Side-chain changes in a minibinder against a Geobacter glycoside hydrolase

The starting design was a 65-residue minibinder with four helices, modelled against a glycoside hydrolase from Geobacter.

Target sequence: MDRNTGTGSRLTVLFVESSKNFGGQERRIVHEARLLRDAGHRPLILCPPDALLCARAHAAGLIAAGVPMRNAMHPVAIRSLCTVIRREGVDVIYSHSAKDSWLGGIASLLTGVPLVRSRELLNPIKRAVSYNLLPKRVLACSNAVREHLIASGVDPRKVYVQYPPVATARFASVADEERLKTRRDLGLNGHFPVIACVAGFRGEKRQEDLIRAMALIRCPFPTARLVLAGSGWYVANLRGFAEEAGVADLVDCPGEREDVPALLANTDVFVLPSSLEPFGMSPVEAMAAGVPVVVTRTGGLAEIVTDGVDGIQVPVGDHGAIAAAVIRICSDRQLRDRLAAAGLRRASDFDEARAIKGLLGHFNDVIARRI

Starting design: PSELEIEGEEQLRAIKFEDKLMKYMKKEMRKEGLSLDDDSITDFFKKEVNKFDFDELFNKIMAAQ

Folding the sequences together gives this model.
Amino acid sequence: MDRNTGTGSRLTVLFVESSKNFGGQERRIVHEARLLRDAGHRPLILCPPDALLCARAHAAGLIAAGVPMRNAMHPVAIRSLCTVIRREGVDVIYSHSAKDSWLGGIASLLTGVPLVRSRELLNPIKRAVSYNLLPKRVLACSNAVREHLIASGVDPRKVYVQYPPVATARFASVADEERLKTRRDLGLNGHFPVIACVAGFRGEKRQEDLIRAMALIRCPFPTARLVLAGSGWYVANLRGFAEEAGVADLVDCPGEREDVPALLANTDVFVLPSSLEPFGMSPVEAMAAGVPVVVTRTGGLAEIVTDGVDGIQVPVGDHGAIAAAVIRICSDRQLRDRLAAAGLRRASDFDEARAIKGLLGHFNDVIARRI
Amino acid sequence: PSELEIEGEEQLRAIKFEDKLMKYMKKEMRKEGLSLDDDSITDFFKKEVNKFDFDELFNKIMAAQ
Repeated sequence: MDRNTGTGSRLTVLFVESSKNFGGQERRIVHEARLLRDAGHRPLILCPPDALLCARAHAAGLIAAGVPMRNAMHPVAIRSLCTVIRREGVDVIYSHSAKDSWLGGIASLLTGVPLVRSRELLNPIKRAVSYNLLPKRVLACSNAVREHLIASGVDPRKVYVQYPPVATARFASVADEERLKTRRDLGLNGHFPVIACVAGFRGEKRQEDLIRAMALIRCPFPTARLVLAGSGWYVANLRGFAEEAGVADLVDCPGEREDVPALLANTDVFVLPSSLEPFGMSPVEAMAAGVPVVVTRTGGLAEIVTDGVDGIQVPVGDHGAIAAAVIRICSDRQLRDRLAAAGLRRASDFDEARAIKGLLGHFNDVIARRI
Repeated sequence: PSELEIEGEEQLRAIKFEDKLMKYMKKEMRKEGLSLDDDSITDFFKKEVNKFDFDELFNKIMAAQ
């Protein structure tokens, strides 16, 4: 009744997730699980009882349960996984981190249910063994991550690029009332350009390069305003950089925002100056909002944005290049309109429907090859 | 600590396990005259997982030198 539909079998997908954090990876997990459920499939999430993912999945109306995951071969965890897999009729096991891939991978071997592993990081990989032994497919969130996996010894025949879903519709359609409320709340009236960056406050995001660029941008644009939306321990460093550059009066750090679509609807140029970026969700969100983007030429950013077509690429660490790109966009209406239009078209390549269709394709492929 | 630093610690613990695993696998496979190609490693690991309970196998792996 619930497994054998006419358009394709309903899938029961077991997410095995050992992380206790709730960052971009875990946001993707909740997002993909919601999309699977909304498409008529059955996501089940197993995570440590104290993991933030458990509470956030429940808040999203998803099925999640606690299982202790102390180490990669925890016998109680493996037995619990095998029990759930058999009881629930799990079709595919899906994992994102090293520990959960070992636990889920051993359960996969014991039950015969295939494992799909996702990689969303560019951190060093010392050994490819868990990638080559356990999963039927390894999903890389970008070509940059795919090349990283292959360079680390992962079998190229197992590695596929699967871009994460971006909620592009959320960013393309912002009510004028919401836009104006956010504009008032952030005090943006009378400022041009409004420049935004949406990212966690971590060293690899390099918001200091954008802060330093403001010292140059203010010369032709004395009412320029920089909004750094996000949170993290690096905020004190960023405020220090703004003081050192003499632009503290131009920089607003309003914290983590629930109204990012409305913020982007008030933004003239979006900048993400990361030194390390596996994909880059926020530039795609900005593109979907019709906002011209400036990104550093690194990782996933270099493949999301084609320089001079749907955004501008700059070298990592080059605040002068950031400033020049922002000034170009703000001084040339034809360039600004062209980049915004092309960016909007590019963003649709990452929409939710396309991403979930791709993910289901991978799941169905590994299920079909199960002999 | 940054997201990269937290992920670095978890990755380091996984690397230590994987190092021990590969030492164990190579030693045991050489005793049986098996080649160390990926397919042979995969097949041998599947047999080990079925041969021992998980506590026993884990202890054998972590004891590898």

Binder helix 2 lay across target W102 and V129, with salt bridges to target K126 and R127. Helix 3 met target L109, L110 and L133, helix 4 covered target M73 and P75, and helix 1 reached toward target L121, R202 and L276. All structures and binding outcomes here were computed, and none was measured. Each mutant was made from the best design so far and compared with it.

The first change was L57Y, in helix 4, where the leucine rested against target M73. Introducing it was predicted to lower binding. The mutant could not be placed reliably on the target, so no contacts explained the loss, and leucine stayed.

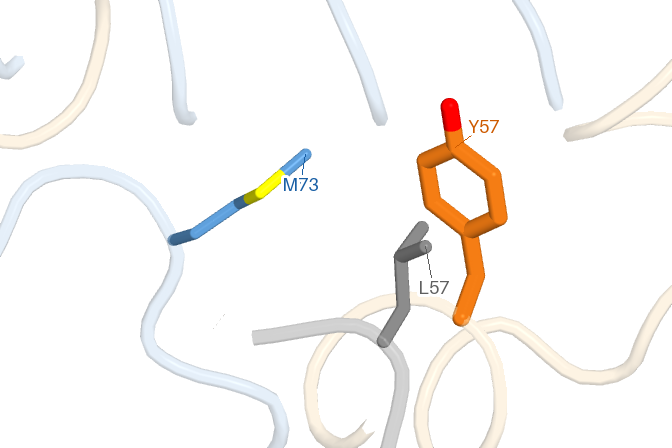
L57Y beside target M73, with the old side chain gray, the new one orange and target residues blue. The close-ups each come from a single predicted structure, whose polar contacts are dashed; the text follows the consensus of the predictions, so the two can differ.

E18S and T42Y came together. Binder E18 had hydrogen-bonded to target W102 and S130, while T42 lay against target L133. The predicted interaction suffered, and both changes were dropped. No dependable pose emerged. Serine may have been too short for those hydrogen bonds, but its effect could not be separated from the tyrosine's.

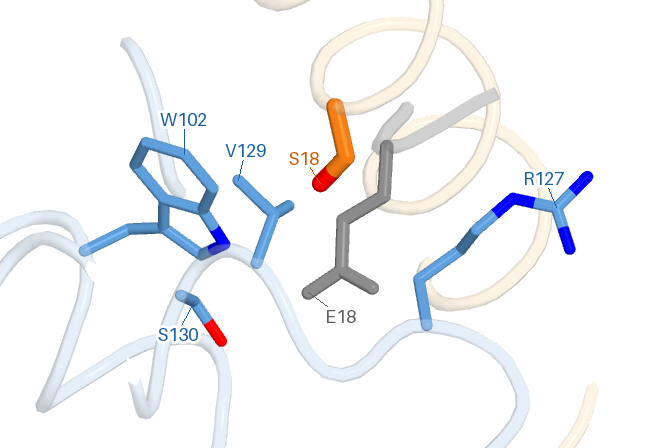
E18S with target W102, R127, V129 and S130.

E7Y replaced a helix 1 glutamate that touched target L121. With it, the modelled binder appeared to bind far more tightly, and the change was carried forward. The pose shifted, setting Y7 against target P124 and K126. Binder I6 also reached that proline, while binder E3 formed a salt bridge with the lysine and Q11 hydrogen-bonded to its backbone. The aromatic ring probably suited the nonpolar surface offered by a proline ring and a lysine stem.

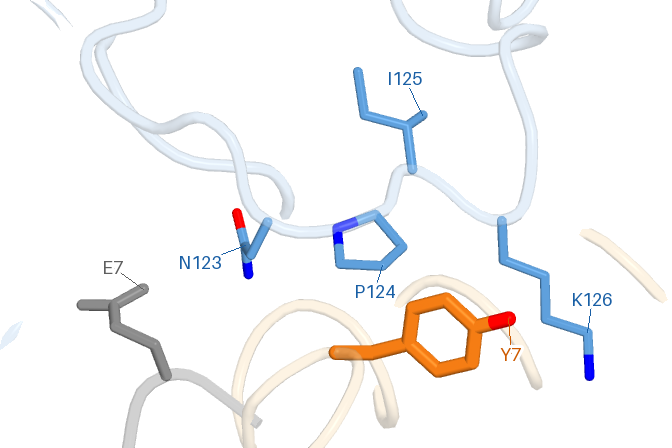
E7Y with target N123, P124, I125 and K126, the old binder overlaid on the new pose.

I41R altered a helix 3 residue that only grazed target L133. For this mutant, predicted affinity declined sharply, so isoleucine remained. Arginine grazed the same leucine. Binder F45 gained contact with target W102, but I6 and Q11 lost their holds on target P124 and K126, which suggested an indirect cost.

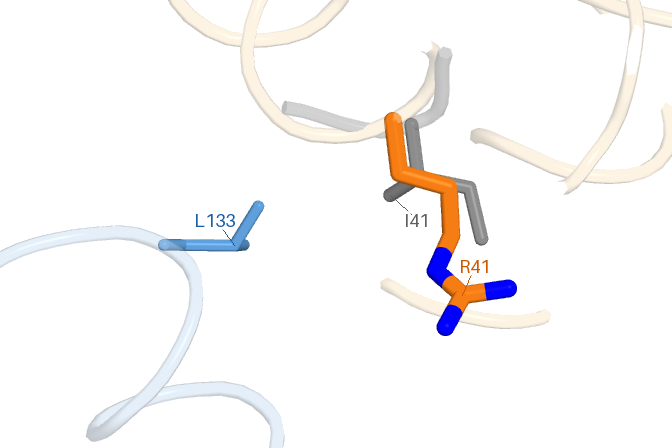
I41R next to target L133.

I15K and E18D were paired in helix 2. I15 had leaned on target K126, and E18 had hydrogen-bonded to target W102 while touching R127 and V129. Versus the best design so far, this mutant was expected to be much the weaker binder and was set aside. Its placement was uncertain. Repulsion between lysines, the shorter reach of aspartate, or both could have been responsible.

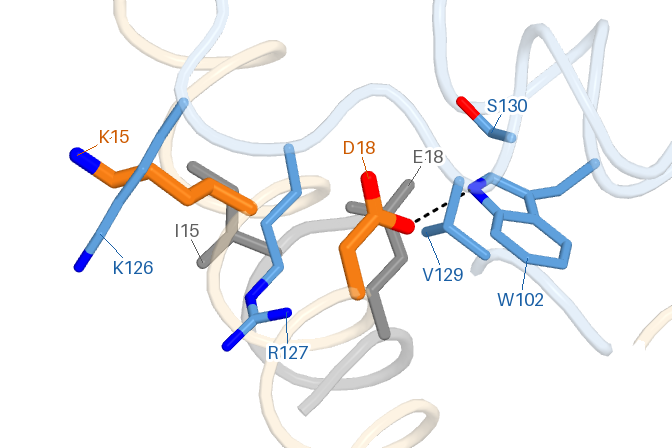
I15K and E18D among target W102, K126, R127, V129 and S130.

T42V swapped a hydroxyl for a methyl on a helix 3 residue that brushed target N132 and L133. It made the computed interaction neither stronger nor weaker, and threonine was retained. Valine settled against target L133, and binder E10 gained a hydrogen bond to the backbone of target A98. Either small, branched side chain seemed to fit.

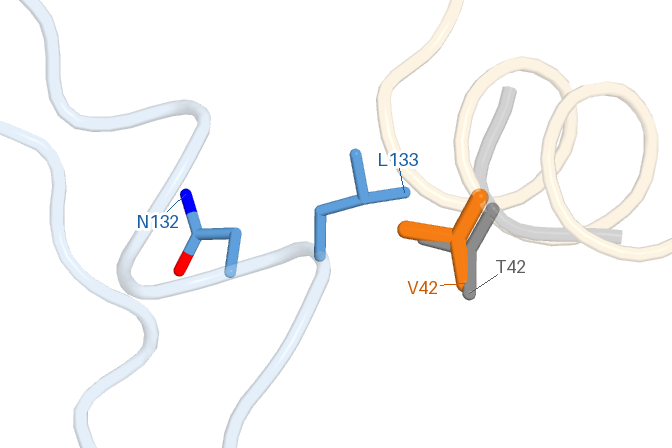
T42V with target N132 and L133.

Y7P replaced the ring lying on target P124 and K126. Introducing it was predicted to lower binding greatly, so tyrosine stayed. No reliable pose was found. Proline probably gave up the ring's packing and may also have distorted helix 1.

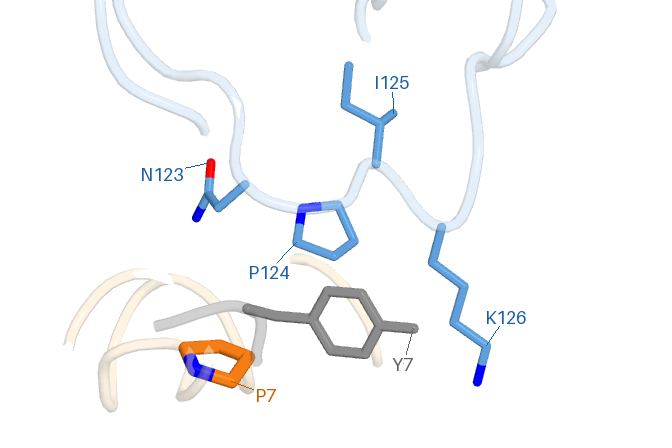
Y7P alongside target N123, P124, I125 and K126.

I6W enlarged the neighboring binder residue, which also touched target P124. The modelled interaction suffered badly, and the change was discarded. Tryptophan still met the proline, while binder E3 lost its salt bridge to target K126. The contacts alone left the cause unclear, though the larger ring may have disturbed the seating of helix 1.

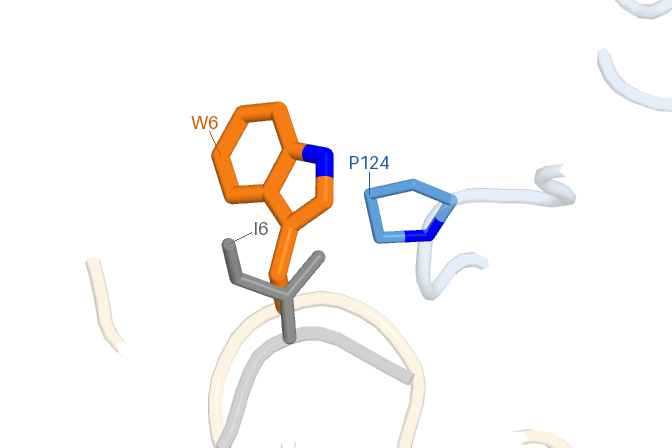
I6W beside target P124.

R13D and A14W were combined in helix 2. R13 had sat near the like charge of target K99, and A14 had just reached target A98 and W102. With both changes, the binder appeared to bind less tightly in the prediction, and neither was kept. D13 made no consistent contact, W14 spread over target A72, A98, K99 and W102, and binder F58 left target P75. Tryptophan may have been too bulky, but neither change was tested alone.

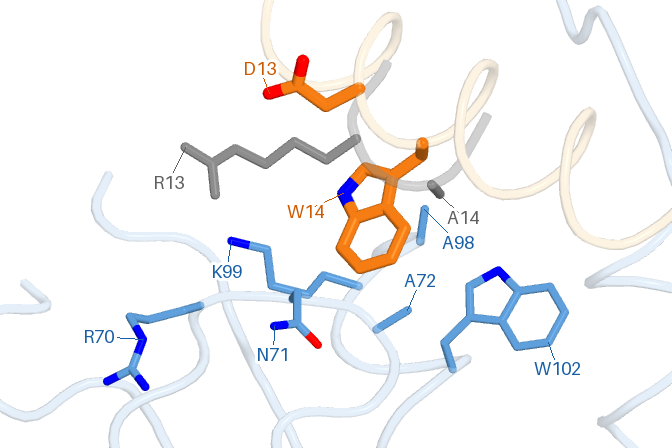
R13D and A14W with target R70, N71, A72, A98, K99 and W102.

A14I changed the same alanine, at the edge of target A98 and W102. Predicted affinity improved, and this became the best design so far. Isoleucine fitted against target A72, A98 and K99, probably filling space that alanine had left open. Binder E10 gained a salt bridge to target K99, binder R13 was no longer close to that lysine, and I15 met target R127. Binder Q11 lost its hydrogen bonds to the target backbone.

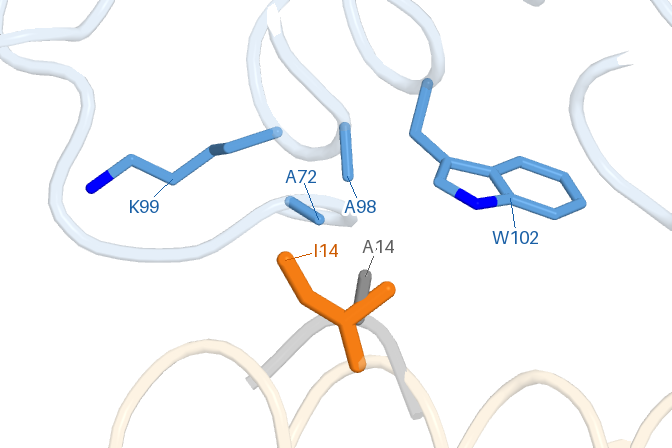
A14I with target A72, A98, K99 and W102.

E18F replaced the glutamate that hydrogen-bonded to target W102 and lay along R127 and V129. Versus the best design so far, the mutant was predicted to be a far weaker binder. It had no trustworthy pose. A likely reason was that phenylalanine could not accept the hydrogen bond as the carboxylate had.

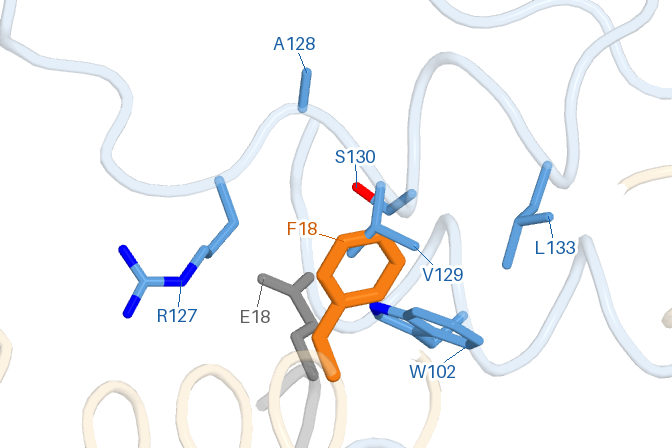
E18F overlaid on the earlier design's pose, with target W102, R127, A128, V129, S130 and L133.

E18Y put a hydroxyl-bearing ring in place of that same partner of target W102. It made the computed interaction much weaker, so glutamate remained. The placement was again unresolved. A hydroxyl at the end of a rigid ring was apparently no substitute for the carboxylate.

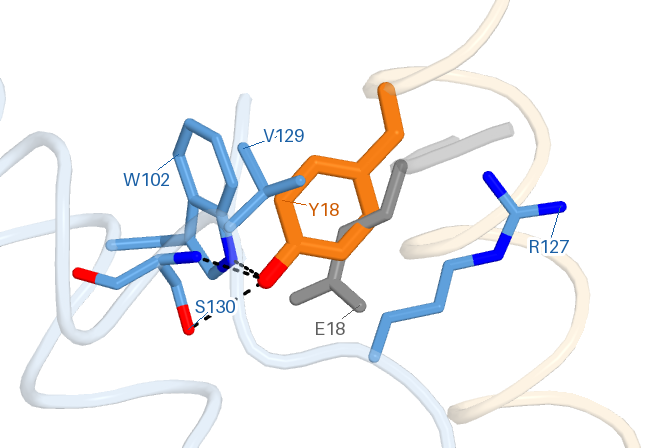
E18Y with target W102, R127, V129 and S130.

E3W exchanged the helix 1 glutamate that formed a salt bridge with target K126. Introducing it was expected to lower binding, and it was not kept. Tryptophan found no lasting target contact. The salt bridge was gone, but this did not establish whether its loss or the added bulk was to blame.

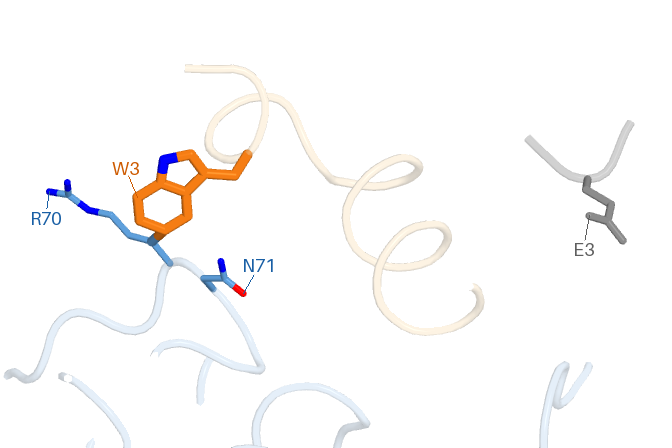
E3W with target R70 and N71, the old binder overlaid on the new pose.

E18R reversed the charge of the binder residue touching target W102, R127 and V129. The predicted interaction suffered heavily, and the change was dropped. No clear pose resulted. Arginine could not accept the tryptophan's hydrogen bond and was probably repelled by target R127.

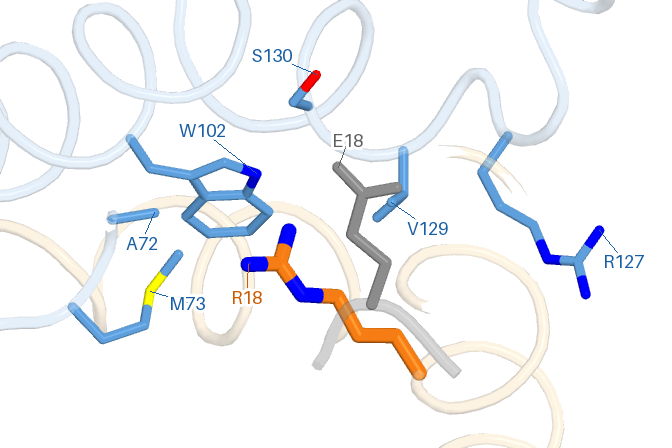
E18R overlaid on the earlier design's pose, with target A72, M73, W102, R127, V129 and S130.

L21N replaced a helix 2 leucine resting on target W102. With it, the modelled binder appeared to bind far less tightly, so it was not adopted. Asparagine only skimmed target W102, V129 and L133. A polar amide was probably a poor match for this hydrophobic patch.

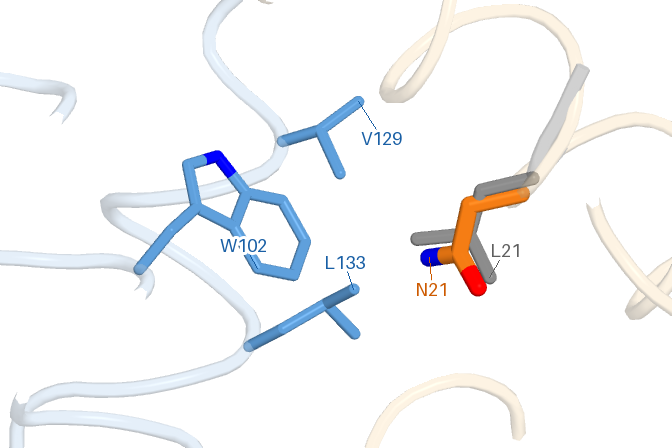
L21N with target W102, V129 and L133.

E3P returned to the glutamate paired with target K126. For this mutant, predicted affinity held steady, and glutamate was retained. Proline made no stable target contact. Binder F17, F54 and L57 gained packing, while binder I14 and I15 lost some and D39 lost a salt bridge to target R157. The E3 salt bridge therefore seemed dispensable, and proline was perhaps tolerated because it sat at the start of the helix.

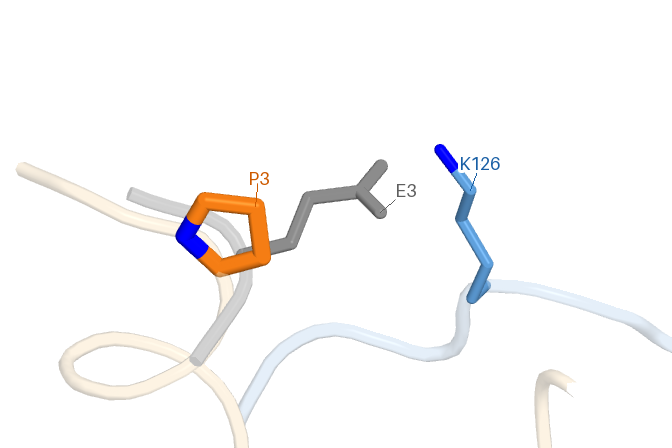
E3P with target K126.

L21F and F58Y came together. L21 had rested on target W102, and F58, in helix 4, on target M73. Versus the best design so far, this mutant was predicted to be much the stronger binder, and both changes were kept. F21 spanned target W102, V129 and L133, while Y58 touched target N71 as well as M73. Binder E18 regained its hydrogen bond to target S130, and binder F17 and D38 added packing, although E10, I14 and I15 lost some. Fuller coverage of the hydrophobic patch was a plausible cause, but neither change could be credited alone.

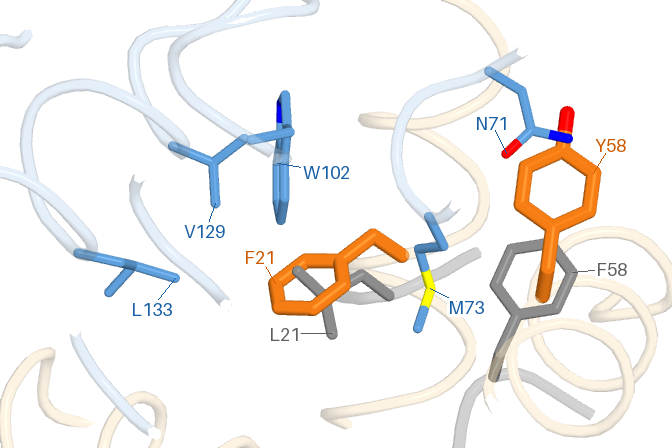
L21F and F58Y with target N71, M73, W102, V129 and L133.

The best design overall carried E7Y, A14I, L21F and F58Y. Its interface was modelled with confidence, and it was predicted to bind far better than the start.

Final design: PSELEIYGEEQLRIIKFEDKFMKYMKKEMRKEGLSLDDDSITDFFKKEVNKFDFDELYNKIMAAQ

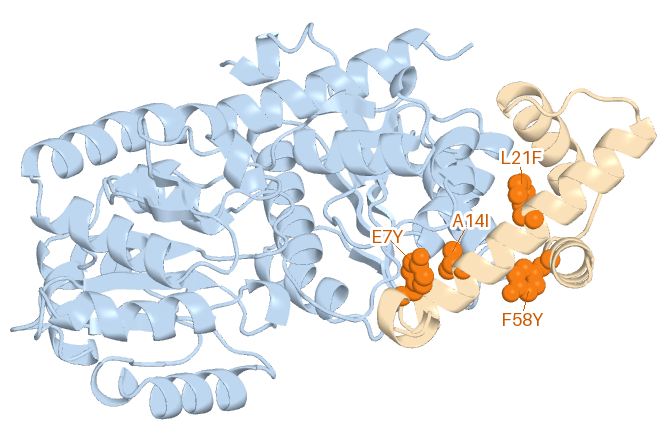
The whole final complex, with the target pale blue, the binder pale orange and side chains that differ from the start as orange spheres.

The predictions favored a binder that surrounded target W102 with hydrophobic side chains, here F17, F21 and F45, and offered it a hydrogen bond from glutamate at position 18. They also favored tyrosine at 7 and isoleucine at 6 against the target loop around P124, and a medium-sized hydrophobic residue at 14 against target A98 and K99. Binder F54, L57 and Y58 covered the target surface around M73 and P75, while the acidic E10 and D19 paired with target K99 and R127. Position 3 tolerated proline and position 42 valine, without gain. The predictions argued against replacing binder E18, and against asparagine at 21, proline at 7, arginine at 41, tyrosine at 57 and tryptophan at 3 or 6.